Review of an antibody Fv designed against an Alcaligenaceae type III secretion protein

The starting design was an antibody Fv that could not be placed with confidence on its target, a type III secretion protein from Alcaligenaceae. All structures and binding effects described here were computed, not measured.

Target sequence, possibly one domain of the protein: MEDWDSLSAQWLCRRARLLALNGHVSRGLVYQLVAHHMQPVDIGVLHGLAELFAMAGDGTRALTVTNKMEALGVPASDLALLRIDAHLALGQFDTATELLARYDRGPEANA

Starting design: VH: QVQLVQSGAEVKKPGASVKVSCKAFGYTFTEYTIHWVRQAPGQGLEWVGWIFMLVDLTNYAQKFQGRVTMTRDTSISTAYMELSRLRSDDTAVYYCARRSLLEDDEEIWGQGTMVTVSS VL: DIQMTQSPSSVSASVGDRVTIACRASESIKRNLNWYQQRPGKAPQLLIYARSFLESGVPSRFSGSGSGTDFTLTINSLQPEDFATYYCQQNKNESRTFGGGTKLEIK

Backbone model:
């Protein structure tokens, strides 16, 4: 039985990623959601949350998280891969392809 | 319609316990965190703790450690706060509030439960 | 625990005025600062989360700003419904702490 009182958001994120890599995406997402609740504006926690939503097939929620990250000051170029994954999860392949083309050009081309 | 409905007012003697319920309507109960906040008459807000609906995880204000227990029964969409060894300075309105795990929904508060502790 | 100090404890103002309310944390809390409004006899309502993000349905006359320790709630062009008590709350740590509140009264 894990000691929840001594857990940190960073520990929860590491465990979430390990679970997801071992095929337990839904369980990993629960850990990541707890980490997000504990640290609601931490960019690393939000990044993991968007990744796990996309892996779970929830592209809509993955996009919601990336929009929150952008509002917190994360450059759109740093969100491109997350948004590509989210659009792929939604079956929005034209949008994902367009984002990939913009990502390949680099951030200086988008200024 | 989304709402939280709390149990009715309680009058207790010092040393007793009280258990306040908070029943959710109109949303998926397990996608939210429930916070408990109290307010003594004429005073400010005081956070008591939170309970995570997806897993059995709680966090309590240090002032209440050892005296408060927060639980949930997902089968009836209800969260509970139990406060033991009551003192007169526990007299307050106790609120429950829900917060979306994604912060993509409005924060909703219950109507409050007056708990009076008097000898 | 992180202590939250609000000032002033009360302020009198007229409809149409611009009002600022200050909140100070005893240590850096980064953006982990919420603002709540409580009208007399009502439950509190979240206004602002993460220092500057407006809750859904909150009018744009409300804004939040600040540093990691010093935060400001600003209300531009006060309306009659804005006369209430305002609380800041930190949510950096697992425990949460409210400030003492600022009562905004009609002049």
């Amino acid at each position: 039985m894990e000691d929840w009182d001594s857990l940190s958001a960073q520990w929860l994120c590491r465990r979430a990623r390990l679970l997801a890599l071992n095929g337990h995406v839904s369980r990993g997402l629960v850990y990541q959601l707890v980490a997000h609740h504990m640290q609601p504006v931490d960019i690393g926690v939000l990044h993991g949350l968007a990744e796990l939503f996309a892996m779970a097939g929830d592209g809509t929620r993955a996009l919601t998280v990336t929009n929150k990250m952008e509002a917190l000051g994360v450059p759109a170029s740093d969100l491109a891969l997350l948004r590509i994954d989210a659009h792929l999860a939604l079956g929005q392949f034209d949008t994902a392809t367009e984002l990939l083309a913009r990502y390949d050009r680099g951030p200086e081309a988008n200024a | 319609q989304v709402q939280l409905v709390q149990s009715g007012a309680e009058v207790k003697k010092p040393g007793a316990s009280v258990k306040v319920s908070c029943k959710a309507f109109g949303y998926t109960f397990t996608e939210y965190t429930i916070h408990w906040v109290r307010q003594a008459p004429g005073q400010g807000l005081e956070w008591v703790g939170w309970i995570f609906m997806l897993v059995d995880l709680t966090n309590y204000a240090q002032k209440f450690q050892g005296r408060v227990t927060m639980t949930r029964d997902t089968s009836i969409s209800t969260a509970y706060m139990e406060l033991s060894r009551l003192r007169s300075d526990d007299t307050a309105v106790y609120y429950c509030a829900r917060r979306s795990l994604l912060e993509d929904d409005e924060e909703i508060w219950g109507q409050g439960t007056m708990v009076t502790v008097s000898s | 625990d992180i202590q939250m100090t609000q000032s002033p404890s009360s302020v009198s103002a007229s409809v149409g005025d611009r009002v600022t309310i200050a909140c100070r944390a005893s240590e850096s809390i980064k953006r982990n600062l919420n603002w709540y409004q409580q009208r007399p006899g009502k439950a509190p309502q979240l206004l602002i989360y993460a220092r500057s993000f407006l809750e859904s349905g909150v009018p744009s006359r409300f804004s939040g700003s600040g540093s990691g320790t010093d935060f400001t709630l600003t209300i531009n062009s006060l309306q009659p419904e804005d006369f209430a008590t305002y609380y800041c709350q930190q949510n950096k740590n697992e425990s949460r702490t409210f400030g003492g509140g600022t009562k905004l009264e009609i002049k």

Residues marked heavy or light belong to the antibody, numbered sequentially along each chain. Each round altered the best design so far, called the template.

Round 1 changed light Asn91 to Phe in CDR-L3, where the uncertain pose left the original contacts unknown. Predicted binding improved, and the variant became the template. The ring lay against target Pro40 and Val41, a nonpolar stretch of loop that probably suited it better than a polar amide.

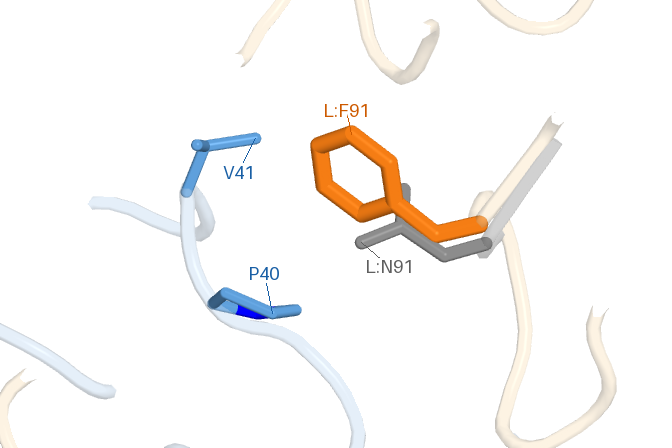
Light Asn91 to Phe beside target Pro40 and Val41, with the old side chain gray, the new one orange and target residues blue. In every panel, a dashed line is a polar contact in that particular model; the text follows the consensus of the predictions, so the two can differ.

Round 2 changed light Arg96 to Tyr at a CDR-L3 position that only grazed target His37. The variant ranked worse and was dropped. It had no reliable pose, and so faint an original contact did not explain the loss.

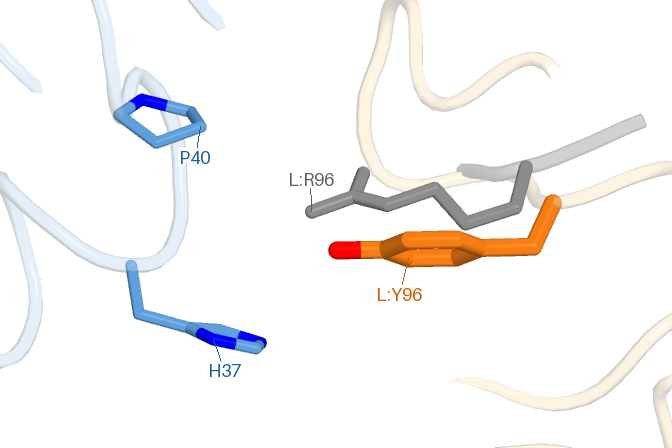
Light Arg96 to Tyr, with target His37 and Pro40.

Round 3 combined light Tyr49 to Gln and light Phe53 to Asn. The framework tyrosine had hydrogen-bonded to target Lys68, and the CDR-L2 phenylalanine had rested on target Ala71 and Leu72. The predicted effect was strongly negative, and neither was kept. The pose became uncertain. Small amides may have covered this helical surface poorly, though the two effects could not be separated.

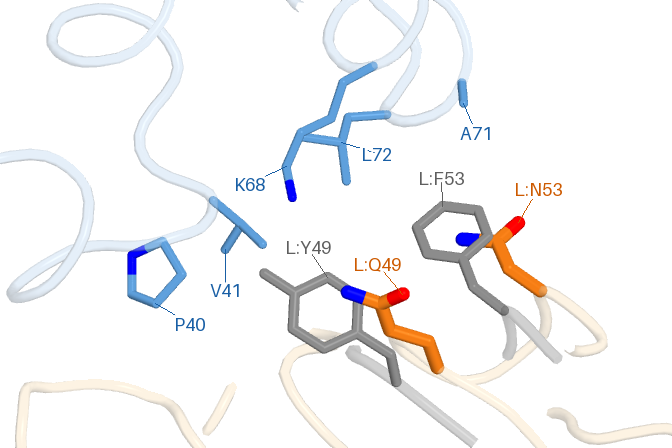
Light Tyr49 to Gln and Phe53 to Asn, near target Lys68, Ala71 and Leu72.

In round 4, light Arg96 to Gly removed the side chain that brushed target His37. Predicted binding was reduced, so arginine stayed. Again no dependable pose emerged. Since neither a ring nor glycine could replace it, arginine's charge or reach may have mattered.

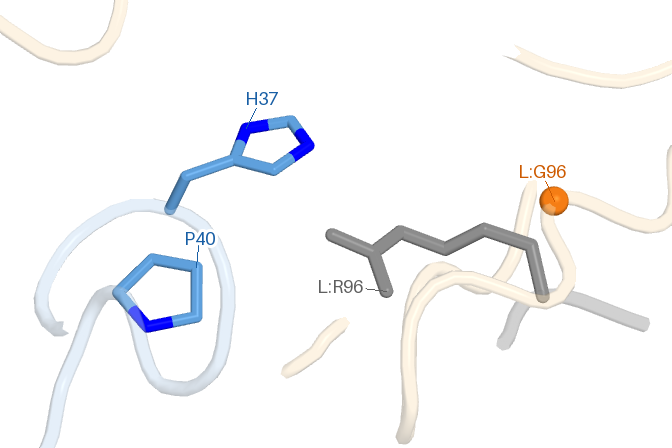
Light Arg96 to Gly, with target His37 and Pro40.

Round 5 changed light Glu94 to Lys in CDR-L3. The glutamate had touched target Met38 and sat near the like charge of target Asp5. This design ranked better and was carried forward. Lysine contacted both residues and formed a salt bridge with the aspartate, probably turning repulsion into attraction.

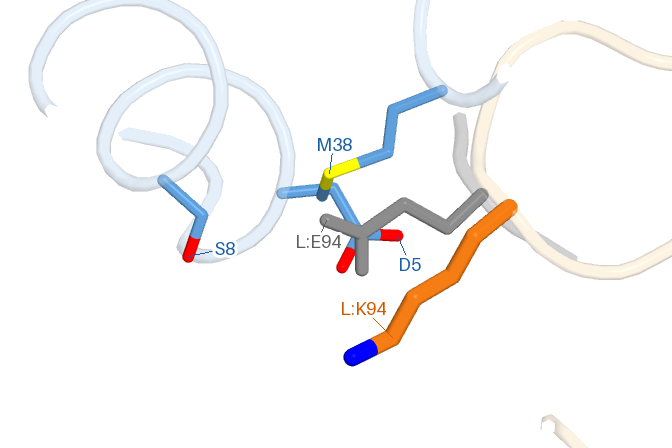
Light Glu94 to Lys among target Asp5, Ser8 and Met38.

Next door, round 6 changed light Asn93 to Thr, replacing a residue that leaned on target Asp5. The predicted effect was negative, and the template stood. Threonine made no lasting contact, and light Lys94 lost target Met38, perhaps because the branched side chain shifted the loop.

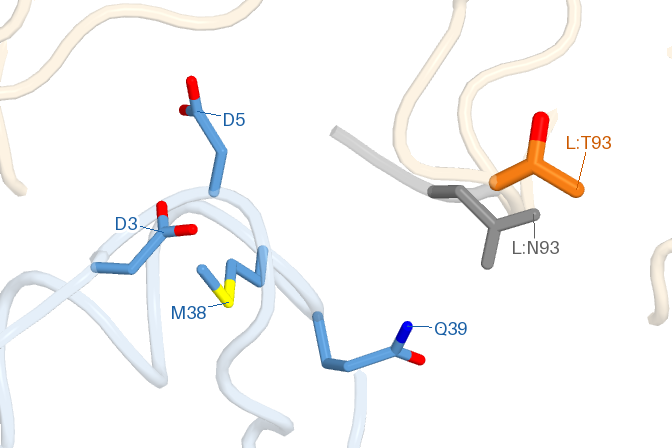
Light Asn93 to Thr, near target Asp5, Met38 and Gln39.

Round 7 changed heavy Glu103 to Arg in CDR-H3. The glutamate had touched and hydrogen-bonded to target His36 and formed a salt bridge with target Lys68. The variant ranked far worse and was discarded. Arginine found no stable partner, and heavy Trp50 came away from target His37. A positive charge facing the lysine was a likely cause.

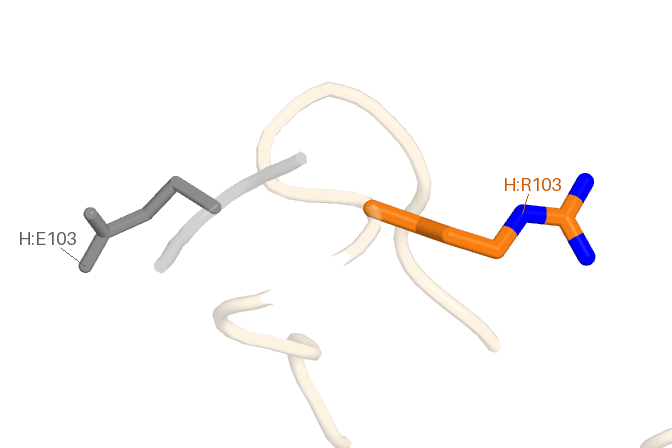
Heavy Glu103 to Arg, with the old binder overlaid on the new pose and no target residue near enough to draw.

Round 8 tried light Phe91 to Leu, replacing the ring that lay on target Pro40 and Val41. Predicted binding fell sharply, so phenylalanine remained. Leucine held no consistent contact, light Tyr49 lost target Val41 and Lys68, and heavy Glu31 lost its salt bridge to target Arg61. Such widespread losses suggested that the ring helped seat the whole Fv.

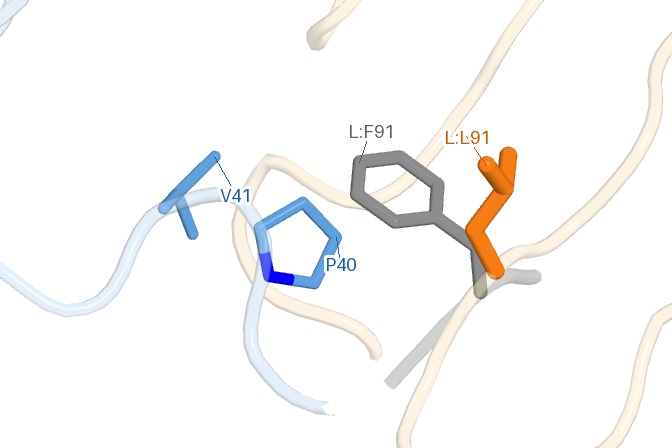
Light Phe91 to Leu, with target Pro40 and Val41.

Round 9 changed heavy Glu31 to Leu at the CDR-H1 position paired with target Arg61. It ranked worse and was not retained. Leucine merely skimmed target Leu33, and light Tyr49 lost its hydrogen bond to target Lys68. A marginal nonpolar contact apparently could not repay the lost salt bridge.

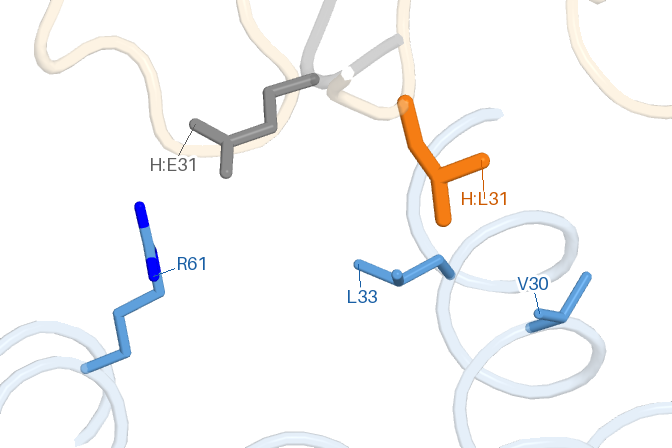
Heavy Glu31 to Leu, near target Val30, Leu33 and Arg61.

In round 10, light Phe91 to Tyr added a hydroxyl to the ring on target Pro40 and Val41. Predicted binding was greatly reduced, and the template was kept. The Fv could no longer be placed reliably, possibly because this nonpolar site offered the hydroxyl neither room nor a partner.

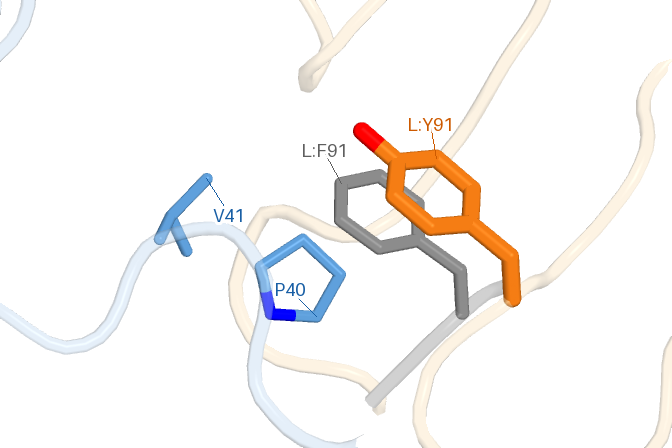
Light Phe91 to Tyr, with target Pro40 and Val41.

Round 11 paired heavy Trp50 to His, in CDR-H2, with light Asn93 to His. The old residues had touched target His37 and Asp5, respectively. The pair ranked far worse and was set aside. No trustworthy pose remained. Losing the broad tryptophan ring may have hurt, but neither substitution was tested alone.

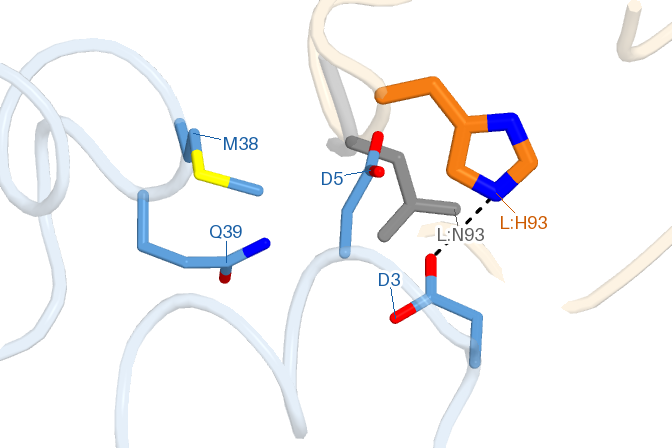
Light Asn93 to His, near target Asp5, Met38 and Gln39.

Round 12 changed heavy Phe52 to Pro in CDR-H2, where the ring had covered target Leu33, Val34 and His37. The predicted effect was negative, and proline was not adopted. It reached only the valine, while heavy Leu101 lost its backbone hydrogen bond to target His36 and light Lys94 its salt bridge to target Asp5. Proline may have been too small or have distorted the loop.

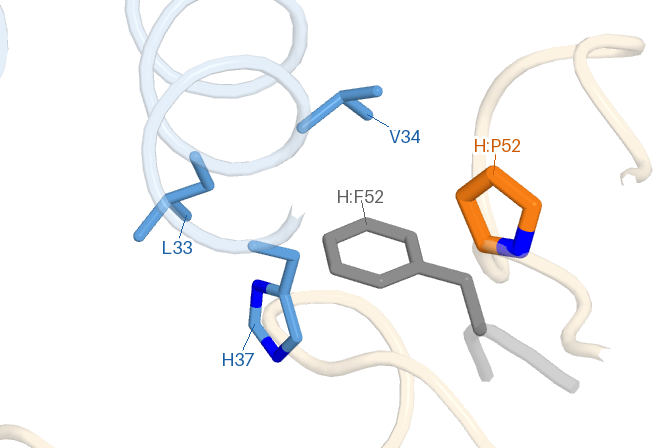
Heavy Phe52 to Pro beside target Leu33, Val34 and His37.

Round 13 combined heavy Phe52 to Ile with heavy Leu102 to Val in CDR-H3. The phenylalanine had contacted target Leu33, Val34 and His37, and the leucine target Phe53 and Arg61. Predicted binding improved greatly, making this the new template. Heavy Ile52 held target Val34 and His37, while heavy Val102 kept the leucine's partners and picked up target Leu33. Target His37 gained a hydrogen bond from heavy Trp50 and contact with heavy Leu101, and heavy Asp104 settled against target Lys68. In exchange, heavy Glu103 lost its salt bridge, light Phe91 lost target Val41, and light Lys94 left target Asp5. The smaller branched side chains may have allowed a closer fit to the helices, though neither could be credited alone.

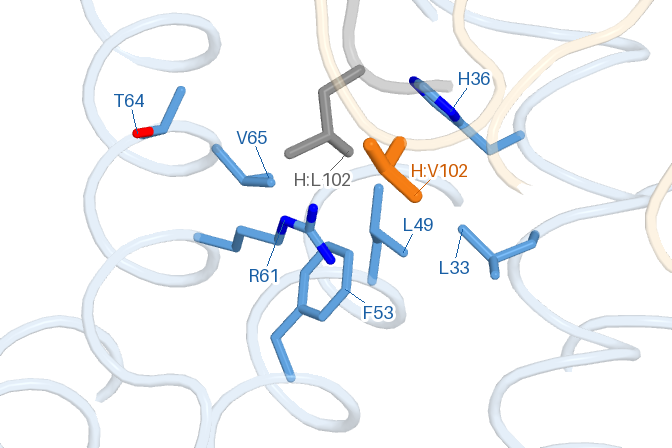
Heavy Leu102 to Val, with surrounding target residues including Leu33, Phe53 and Arg61.

Round 14 changed heavy Asp104 to Trp, replacing a CDR-H3 residue that lay against target Lys68 in a salt bridge. The design ranked worse, so aspartate stayed. Tryptophan touched target Val41, Lys68 and Leu72. Heavy Val102 gained a backbone hydrogen bond to that lysine but lost target Leu33 and Arg61, and heavy Trp50 lost its hydrogen bond to target His37. The added bulk apparently did not offset the missing charge pair and disturbed contacts.

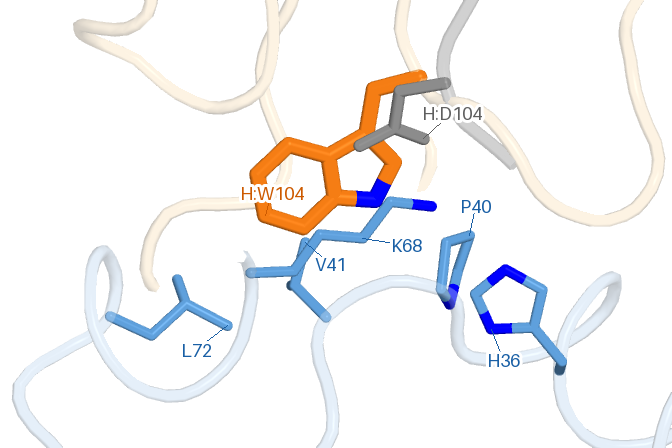
Heavy Asp104 to Trp, near target Val41, Lys68 and Leu72.

Round 15 changed light Lys94 to Thr. By then the lysine touched target Trp4 and Met38 and hydrogen-bonded to that tryptophan's backbone. The predicted effect was strongly negative, and lysine was retained. Threonine kept only the methionine, light Asn93 lost a hydrogen bond to target Gln39, and heavy Val102 lost target Leu33. Threonine was probably too short to reach the target backbone.

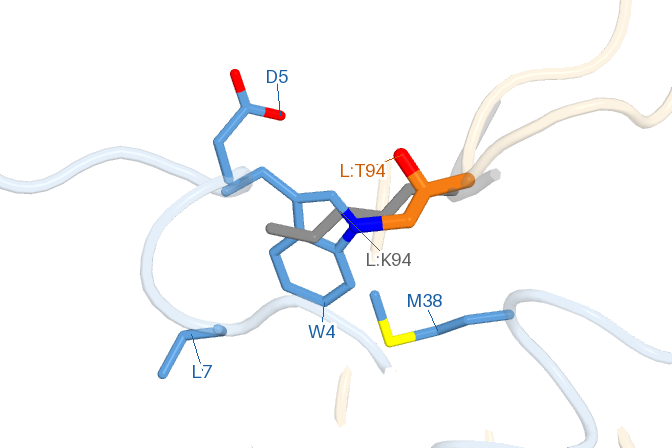
Light Lys94 to Thr among target Trp4, Asp5, Leu7 and Met38.

Round 16 changed heavy Leu57 to Val at a CDR-H2 position resting on target Trp4. Predicted binding was reduced, and the template stood. Valine kept that contact, and heavy His35, heavy Val55 and light Phe91 gained contacts with target His37, Val30 and Val41, respectively. Heavy Trp50 lost its hydrogen bond to target His37, which may have outweighed these gains, but the contacts gave no clear explanation.

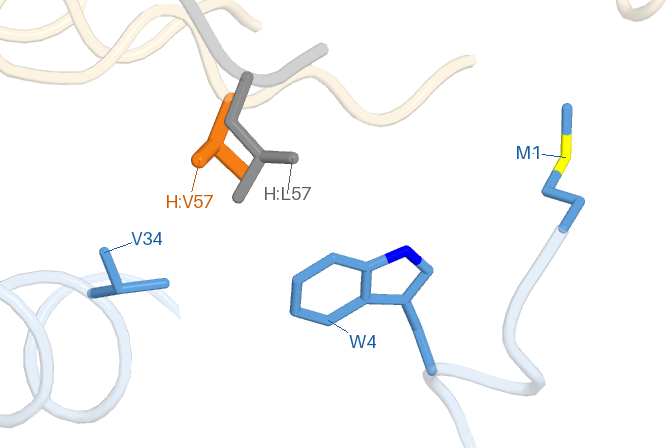
Heavy Leu57 to Val, with target Met1, Trp4 and Val34.

The best design was the template from round 13, carrying light Asn91 to Phe, light Glu94 to Lys, heavy Phe52 to Ile and heavy Leu102 to Val. It ranked far better than the start and had a confidently predicted interface.

Final design: VH: QVQLVQSGAEVKKPGASVKVSCKAFGYTFTEYTIHWVRQAPGQGLEWVGWIIMLVDLTNYAQKFQGRVTMTRDTSISTAYMELSRLRSDDTAVYYCARRSLVEDDEEIWGQGTMVTVSS VL: DIQMTQSPSSVSASVGDRVTIACRASESIKRNLNWYQQRPGKAPQLLIYARSFLESGVPSRFSGSGSGTDFTLTINSLQPEDFATYYCQQFKNKSRTFGGGTKLEIK

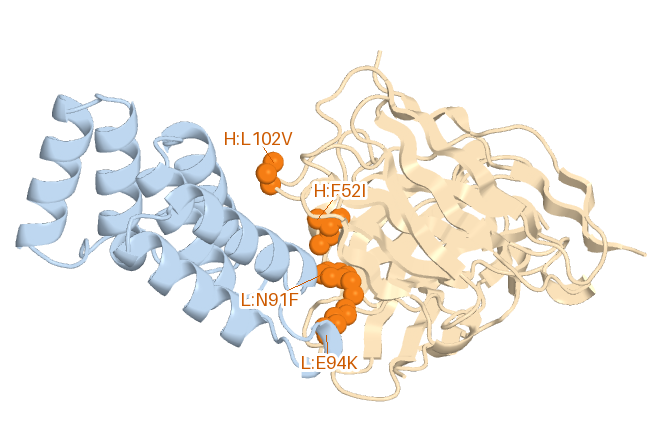
The whole final complex, with the target pale blue, the binder pale orange and side chains that differ from the start as orange spheres.

Overall, the predictions favored compact, branched nonpolar residues at heavy 52 and 102, taken together, against target Leu33, Val34, His37 and Phe53. Heavy Trp50 and Leu101 also met target His37, and light Arg96 hydrogen-bonded to its backbone. Near target Pro40, they preferred phenylalanine at light 91 over asparagine, leucine or tyrosine. Near target Trp4, they favored a long, positive lysine at light 94 and leucine at heavy 57, with light Asn93 bonding to target Gln39. Acidic residues at heavy 31 and 104 suited target Arg61 and Lys68, and the aromatic pair of light Tyr49 and Phe53 suited target Lys68, Ala71 and Leu72. The predictions disfavored like charges facing target Asp5 or Lys68, proline at heavy 52, tyrosine or glycine at light 96, and trading salt bridges for nonpolar bulk.